Designing a minibinder against a putative pre-16S rRNA nuclease

The target, a putative pre-16S rRNA nuclease from Burkholderiales: MPGEPRRAGAEETLLAFDFGTKKIGIAIGNTLTRQATPMEIIHSEVRDVRFGRIAALLREWQPQRLIVGLALAADGGEQEATARCRRFANQLHGRFGLPVELVDERGSSMQAQALLGTNAPDDAAAAAVILQRYLDSLPA

The starting binder, 66 residues long: MITLREFAKKYNLPDDIARSIAVDLLEDILGDPEDINYYELSIKKLDAEYEPEKLEKKAKKYYKIR

Folding the sequences together gives this model.
């Protein structure tokens, strides 16, 4: 029938990660609301603690897709931190079987600082910026 | 000895939790290996055998089973 809008695709809940060797920032969002919210920072450097906590979050929130910030160099080149982010994404997919999208995170800490009006941005806010970039990239 | 698949059935654990435990146990031995296909390896390890106590320790400490 011309004039009837097609139904949107299925709603997806998303978790996004700002990976670091010291801390992991986490944000949550949804494709219907198209809004990302800071959720948590995992402070432990112990890998089993980190993935155990991530497993608990996946069980609680049941996301359909995961987002990982990609730590590119300022010029867009690859660096050691980039490889660590790709490895983290690979582990998420391998352990939990969910699709993982990589999103350019350059400037996300400064953008998070500007949005919060503070000089001390946190990793969860940076994860929310990363997730918002993904949500903003989706077709309407 | 019990397979990780049998362990997961016994404790009603999802396959993703069992696969995450498999990766935890692998990294206890190997540390931080490069060039690991975690998706294929974790699936393969579901049919590997482990001492039940080793699996229970990981599951209870990091995944809050029971």
């Amino acid at each position: 029938m011309p004039g009837e809008p097609r139904r949107a695709g299925a709603e997806e809940t998303l978790l996004a990660f700002d990976f670091g060797t010291k801390k992991i920032g986490i944000a949550i969002g949804n494709t219907l609301t198209r809004q990302a919210t800071p959720m948590e920072i995992i402070h432990s450097e112990v890998r089993d603690v980190r993935f155990g906590r991530i497993a608990a979050l996946l069980r609680e929130w049941q996301p359909q897709r995961l987002i990982v910030g990609l730590a590119l160099a300022a010029d867009g080149g690859e660096q050691e931190a980039t490889a660590r982010c790709r490895r983290f994404a690979n582990q998420l997919h391998g352990r939990f079987g969910l699709p993982v999208e990589l999103v350019d995170e350059r400037g996300s800490s400064m953008q998070a600082q500007a949005l919060l009006g503070t000089n001390a941005p946190d990793d969860a806010a940076a994860a929310a910026v990363i997730l918002q970039r993904y949500l903003d990239s989706l077709p309407a | 000895m019990i397979t990780l698949r049998e362990f997961a059935k016994k404790y009603n654990l999802p396959d993703d939790i069992a696969r995450s435990i498999a990766v935890d146990l692998l990294e206890d031995i190997l540390g931080d290996p490069e060039d690991i296909n975690y998706y294929e390896l974790s699936i393969k390890k579901l049919d590997a055998e482990y001492e039940p106590e080793k699996l229970e320790k990981k599951a209870k400490k990091y995944y809050k089973i029971r």

The site is a mostly helical surface of the target, including charged R47, D48, R87 and R95, polar Q91 and H93, small G94 and aromatic F96. Every structure and outcome described here is computed, and none is measured. Each round makes one or more replacements in the reference, the best binder so far, and is judged against it.

Round 1. What does I36P do in a binder loop?

Prediction: It is strongly deleterious, and no reliable complex emerges. Binder I36 has no stable contact with the target, so the interface offers no explanation. Proline may restrict the loop's shape.

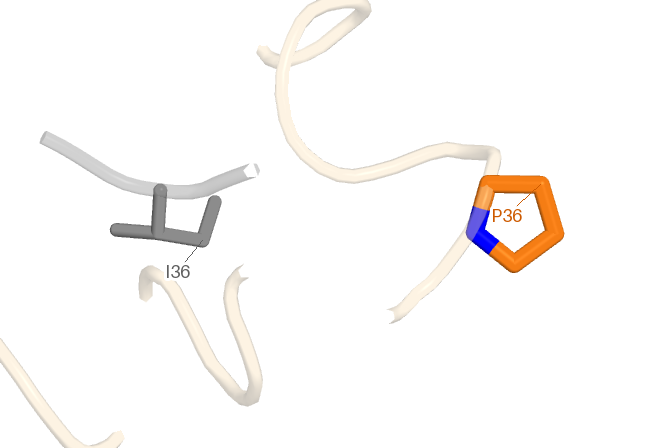
I36P, with the old side chain gray and the new one orange; target residues, blue in close-ups, are too distant to appear here. These views use one predicted model apiece and draw its polar contacts as dashes; the discussion ignores those that don't recur across predictions.

Round 2. How do S20T, P33L and E34N fare together?

Prediction: The variant is far inferior by the score, and its placement is uncertain. In the reference, S20 in helix 2 hydrogen-bonds to target R95, the backbone of loop residue P33 bonds to target R87, and E34 has no lasting partner. This round cannot separate their effects.

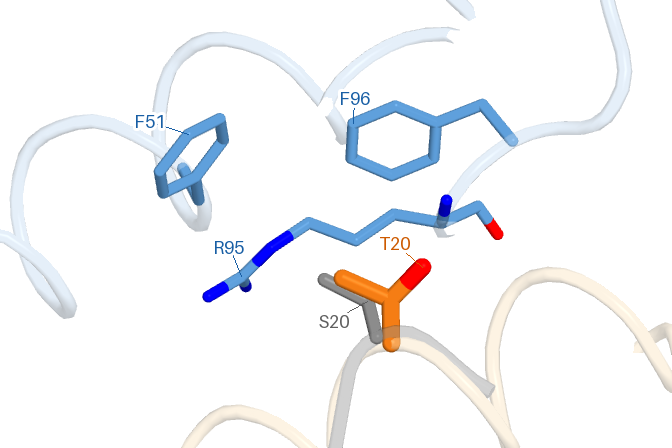
S20T with target F51, R95 and F96.

Round 3. What follows from D15E in helix 2?

Prediction: The replacement is strongly deleterious, leaving no dependable binding geometry. It keeps the charge and lengthens a side chain with no steady hold on the target, so contacts do not explain the result.

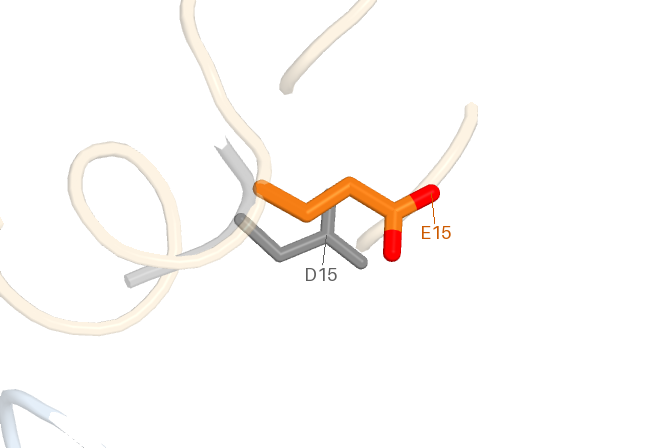
D15E, with no target residue near enough to draw.

Round 4. What happens with E27D, Y38F and Y62D?

Prediction: The combination is far inferior by the score and cannot be placed reliably. Binder E27 in helix 2 forms salt bridges with target R47, R87 and R95, and aspartate shortens its reach. In helix 3, Y38F removes the hydroxyl from a residue bonded to target R87 and Q91. In helix 4, Y62D swaps a ring lying against target D48 and V49 for an acid. Any of these could contribute.

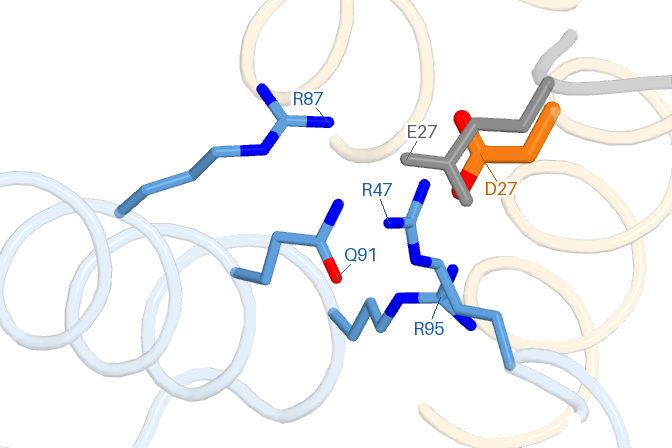
E27D with target R47, R87, Q91 and R95.

Round 5. How do D32Q, Y39F and K45F fare together?

Prediction: They are beneficial, and all three enter the reference. In the binder loop, Q32 trades a salt bridge to target R87 for packing and a backbone hydrogen bond there, and also bonds to target Q91. In helix 3, F39 keeps the tyrosine's contacts with target H93 and G94 and adds G97, while position 45 still has no regular partner. Elsewhere, binder D24 gains a salt bridge to target R47, and binder S20 loses a hydrogen bond to target R95. No single replacement can take the credit.

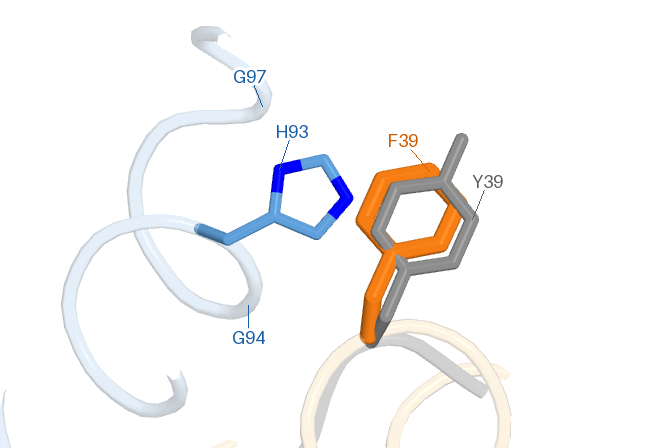
Y39F with target H93, G94 and G97.

Round 6. What does the charge reversal D28R do in helix 2?

Prediction: It is strongly deleterious. Binder D28 pairs with target R47, whereas the arginine pairs with target D48. Binder D24 also loses its bridge to target R47, suggesting that the new pair cannot make up for the acids around that arginine.

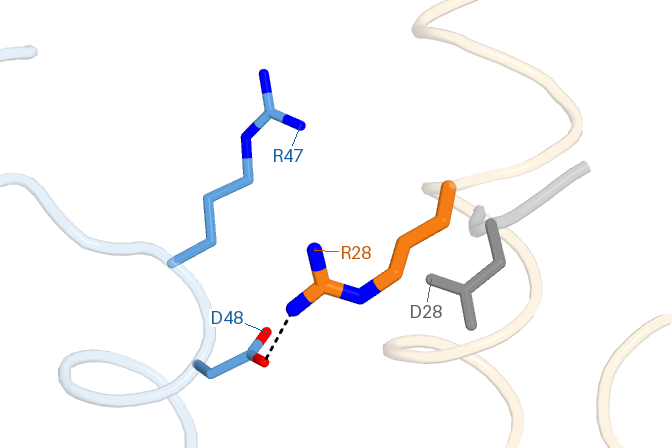
D28R with target R47 and D48.

Round 7. What comes of V23F, Q32D and E34A?

Prediction: The variant is far inferior by the score, with no trustworthy arrangement on the target. Binder V23 in helix 2 nestles against target G94 and R95, where phenylalanine may be too bulky. The loop replacements remove the glutamine bonded to target Q91 and the glutamate resting on target A83 and R87. The cause remains unresolved.

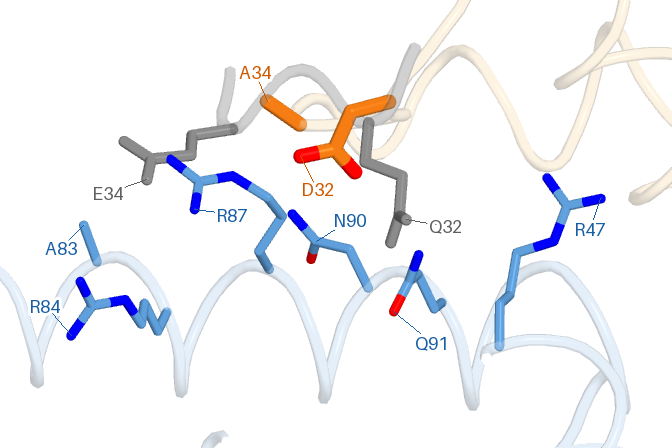
Q32D and E34A with target residues including A83, R87 and Q91.

Round 8. How does S20E affect the design?

Prediction: It is strongly deleterious. Serine's packing and backbone hydrogen bond with target R95 give way to a salt bridge there and contact with target F96. Meanwhile, binder D24 loses its own bridge to that arginine, so the added acid may be displacing an existing partner.

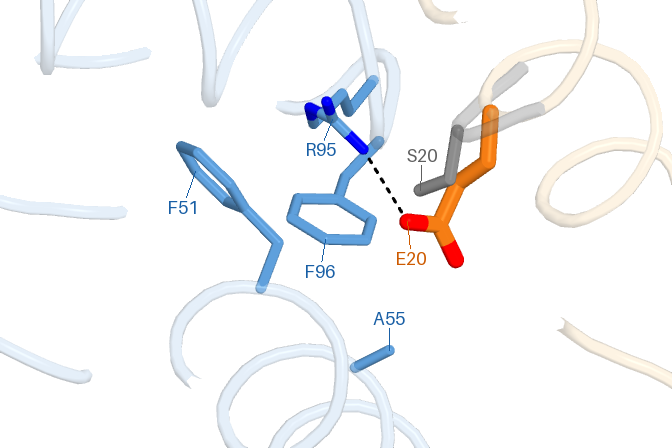
S20E with target F51, A55, R95 and F96.

Round 9. What does S20T do alone?

Prediction: The variant is superior by the score and becomes the reference. Like serine, threonine lies against target R95, but it now has both a backbone-to-backbone hydrogen bond and a side-chain one with that residue. Its extra methyl group may help orient the hydroxyl. A useful replacement can thus hide in a losing combination such as round 2.

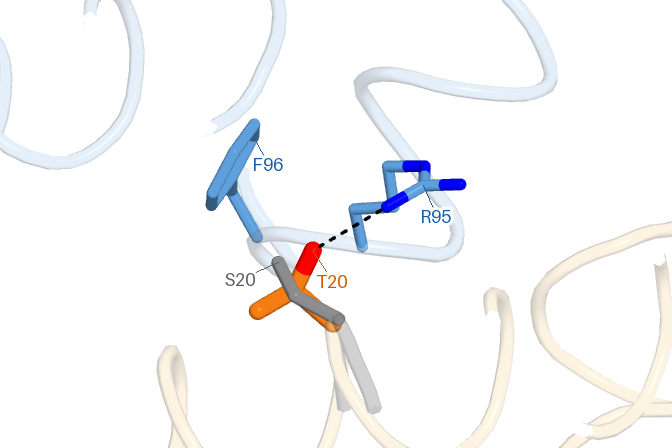
S20T with target R95 and F96.

Round 10. What is the effect of V23A?

Prediction: It is strongly deleterious. Alanine still meets target R95 but loses valine's contact with G94, and binder Y38 no longer rests on target R87. Although binder E34 gains a salt bridge to target R87, this apparently cannot offset the poorer packing.

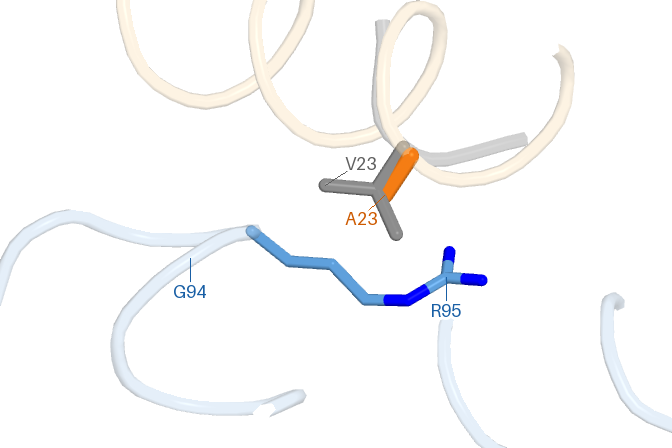
V23A with target G94 and R95.

Round 11. How does D16A in helix 2 fare?

Prediction: It is neutral, and the reference keeps D16. Both side chains touch target F96, which suggests that this contact does not need a charge.

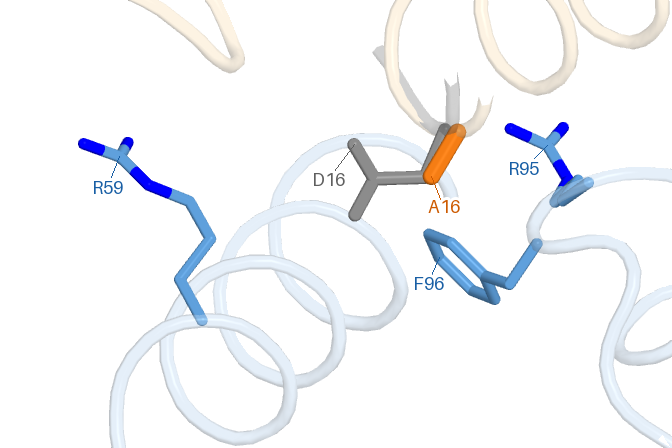
D16A with target R59, R95 and F96.

Round 12. What follows from V23N?

Prediction: The variant is far inferior by the score, and its position on the target is unresolved. Asparagine is near valine in size but polar, and probably suits the close packing against target G94 and R95 less well.

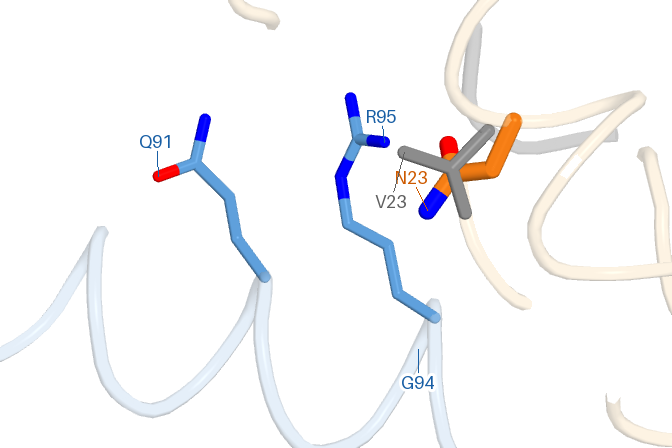
V23N with target Q91, G94 and R95.

Round 13. What does F39H do in helix 3?

Prediction: It is deleterious. Phenylalanine spans target H93, G94 and G97, while histidine retains only H93. Glycines leave the target backbone exposed, and a smaller, more polar ring may cover it less effectively.

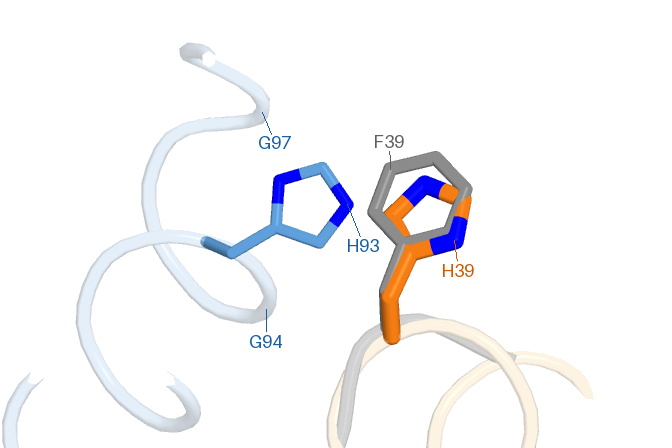
F39H with target H93, G94 and G97.

Round 14. How does F39I compare with the reference?

Prediction: It is far inferior by the score. Isoleucine keeps target H93 but gives up G94 and G97. The losses also spread: binder T20 loses its backbone bond with target R95, and binder V23 and Q32 lose packing against target G94 and R87, respectively. A flat ring may help seat the whole interface.

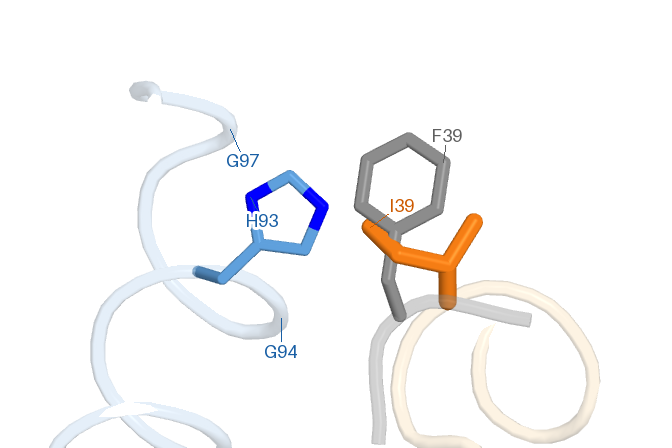
F39I with target H93, G94 and G97.

Round 15. What happens with R19Y in helix 2?

Prediction: The replacement is strongly deleterious. Binder R19 lies against target R95 despite their like charges, whereas tyrosine finds no stable contact. Arginine's long, flexible chain may reach where a rigid ring cannot.

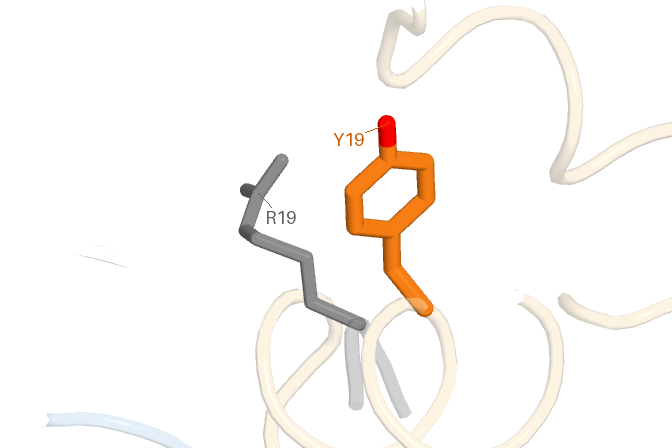
R19Y, with no target residue near enough to draw.

Round 16. What comes of V23T, D24E and Y38N?

Prediction: Together they are strongly deleterious and yield no reliable complex. Threonine adds polarity where valine meets target G94 and R95. Glutamate lengthens the acid bridging target R47 and R95, and asparagine removes the ring covering target R87, N90 and Q91. Their individual costs are unknown.

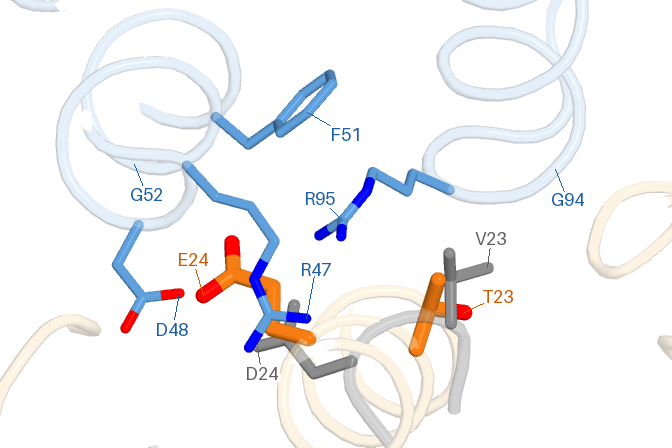
D24E and V23T with target residues including R47, D48, G94 and R95.

Round 17. What does E34N do alone?

Prediction: It is neutral and is not carried forward. Binder E34 leans on target R87, while asparagine only grazes target A83 and R87, so this contact seems peripheral. Together with round 9, this makes P33L the likeliest cause of the loss in round 2, although the reference has changed since then.

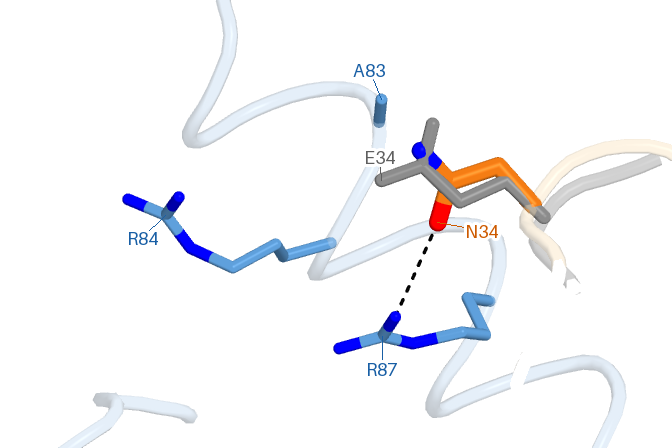
E34N with target A83, R84 and R87.

The best design is the reference from round 9, which carries S20T, D32Q, Y39F and K45F and is far superior to the start by the score. Its interface is predicted with confidence.

Its sequence: MITLREFAKKYNLPDDIARTIAVDLLEDILGQPEDINYFELSIKFLDAEYEPEKLEKKAKKYYKIR

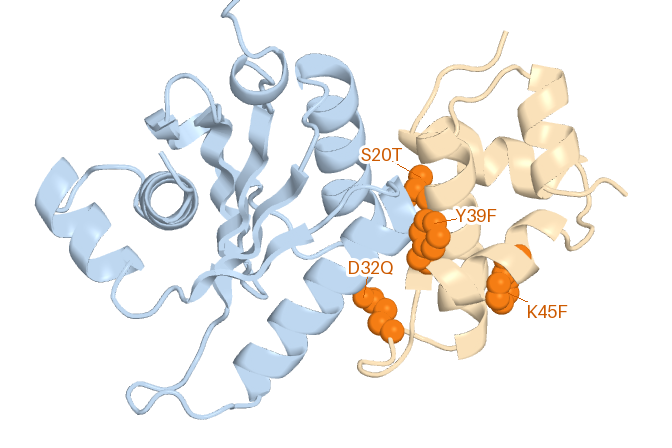
The final complex, with the target pale blue, the binder pale orange and side chains that differ from the start as orange spheres.

The predictions favor a binder that fits closely over the target stretch from H93 to G97. On the binder, that means threonine at 20 to hydrogen-bond with target R95, arginine at 19 and a compact, nonpolar valine at 23 to pack beside it, and phenylalanine at 39 to cover the target glycines.

Around this core, binder D24, E27 and D28 supply acids for target R47, with the first two also reaching R95, while binder Q32 and Y38 engage target R87 and Q91. Of these, only position 28 is tested alone, so the other preferences are less certain. Binder positions 16 and 34 tolerate alanine and asparagine, respectively.

The predictions disfavor an acid at binder position 20, arginine at 28, tyrosine at 19, a smaller or polar residue at 23, and histidine or especially isoleucine at 39. They also argue for caution away from direct contacts, particularly with glutamate at 15 and with adding or removing proline in the loop between helices 2 and 3.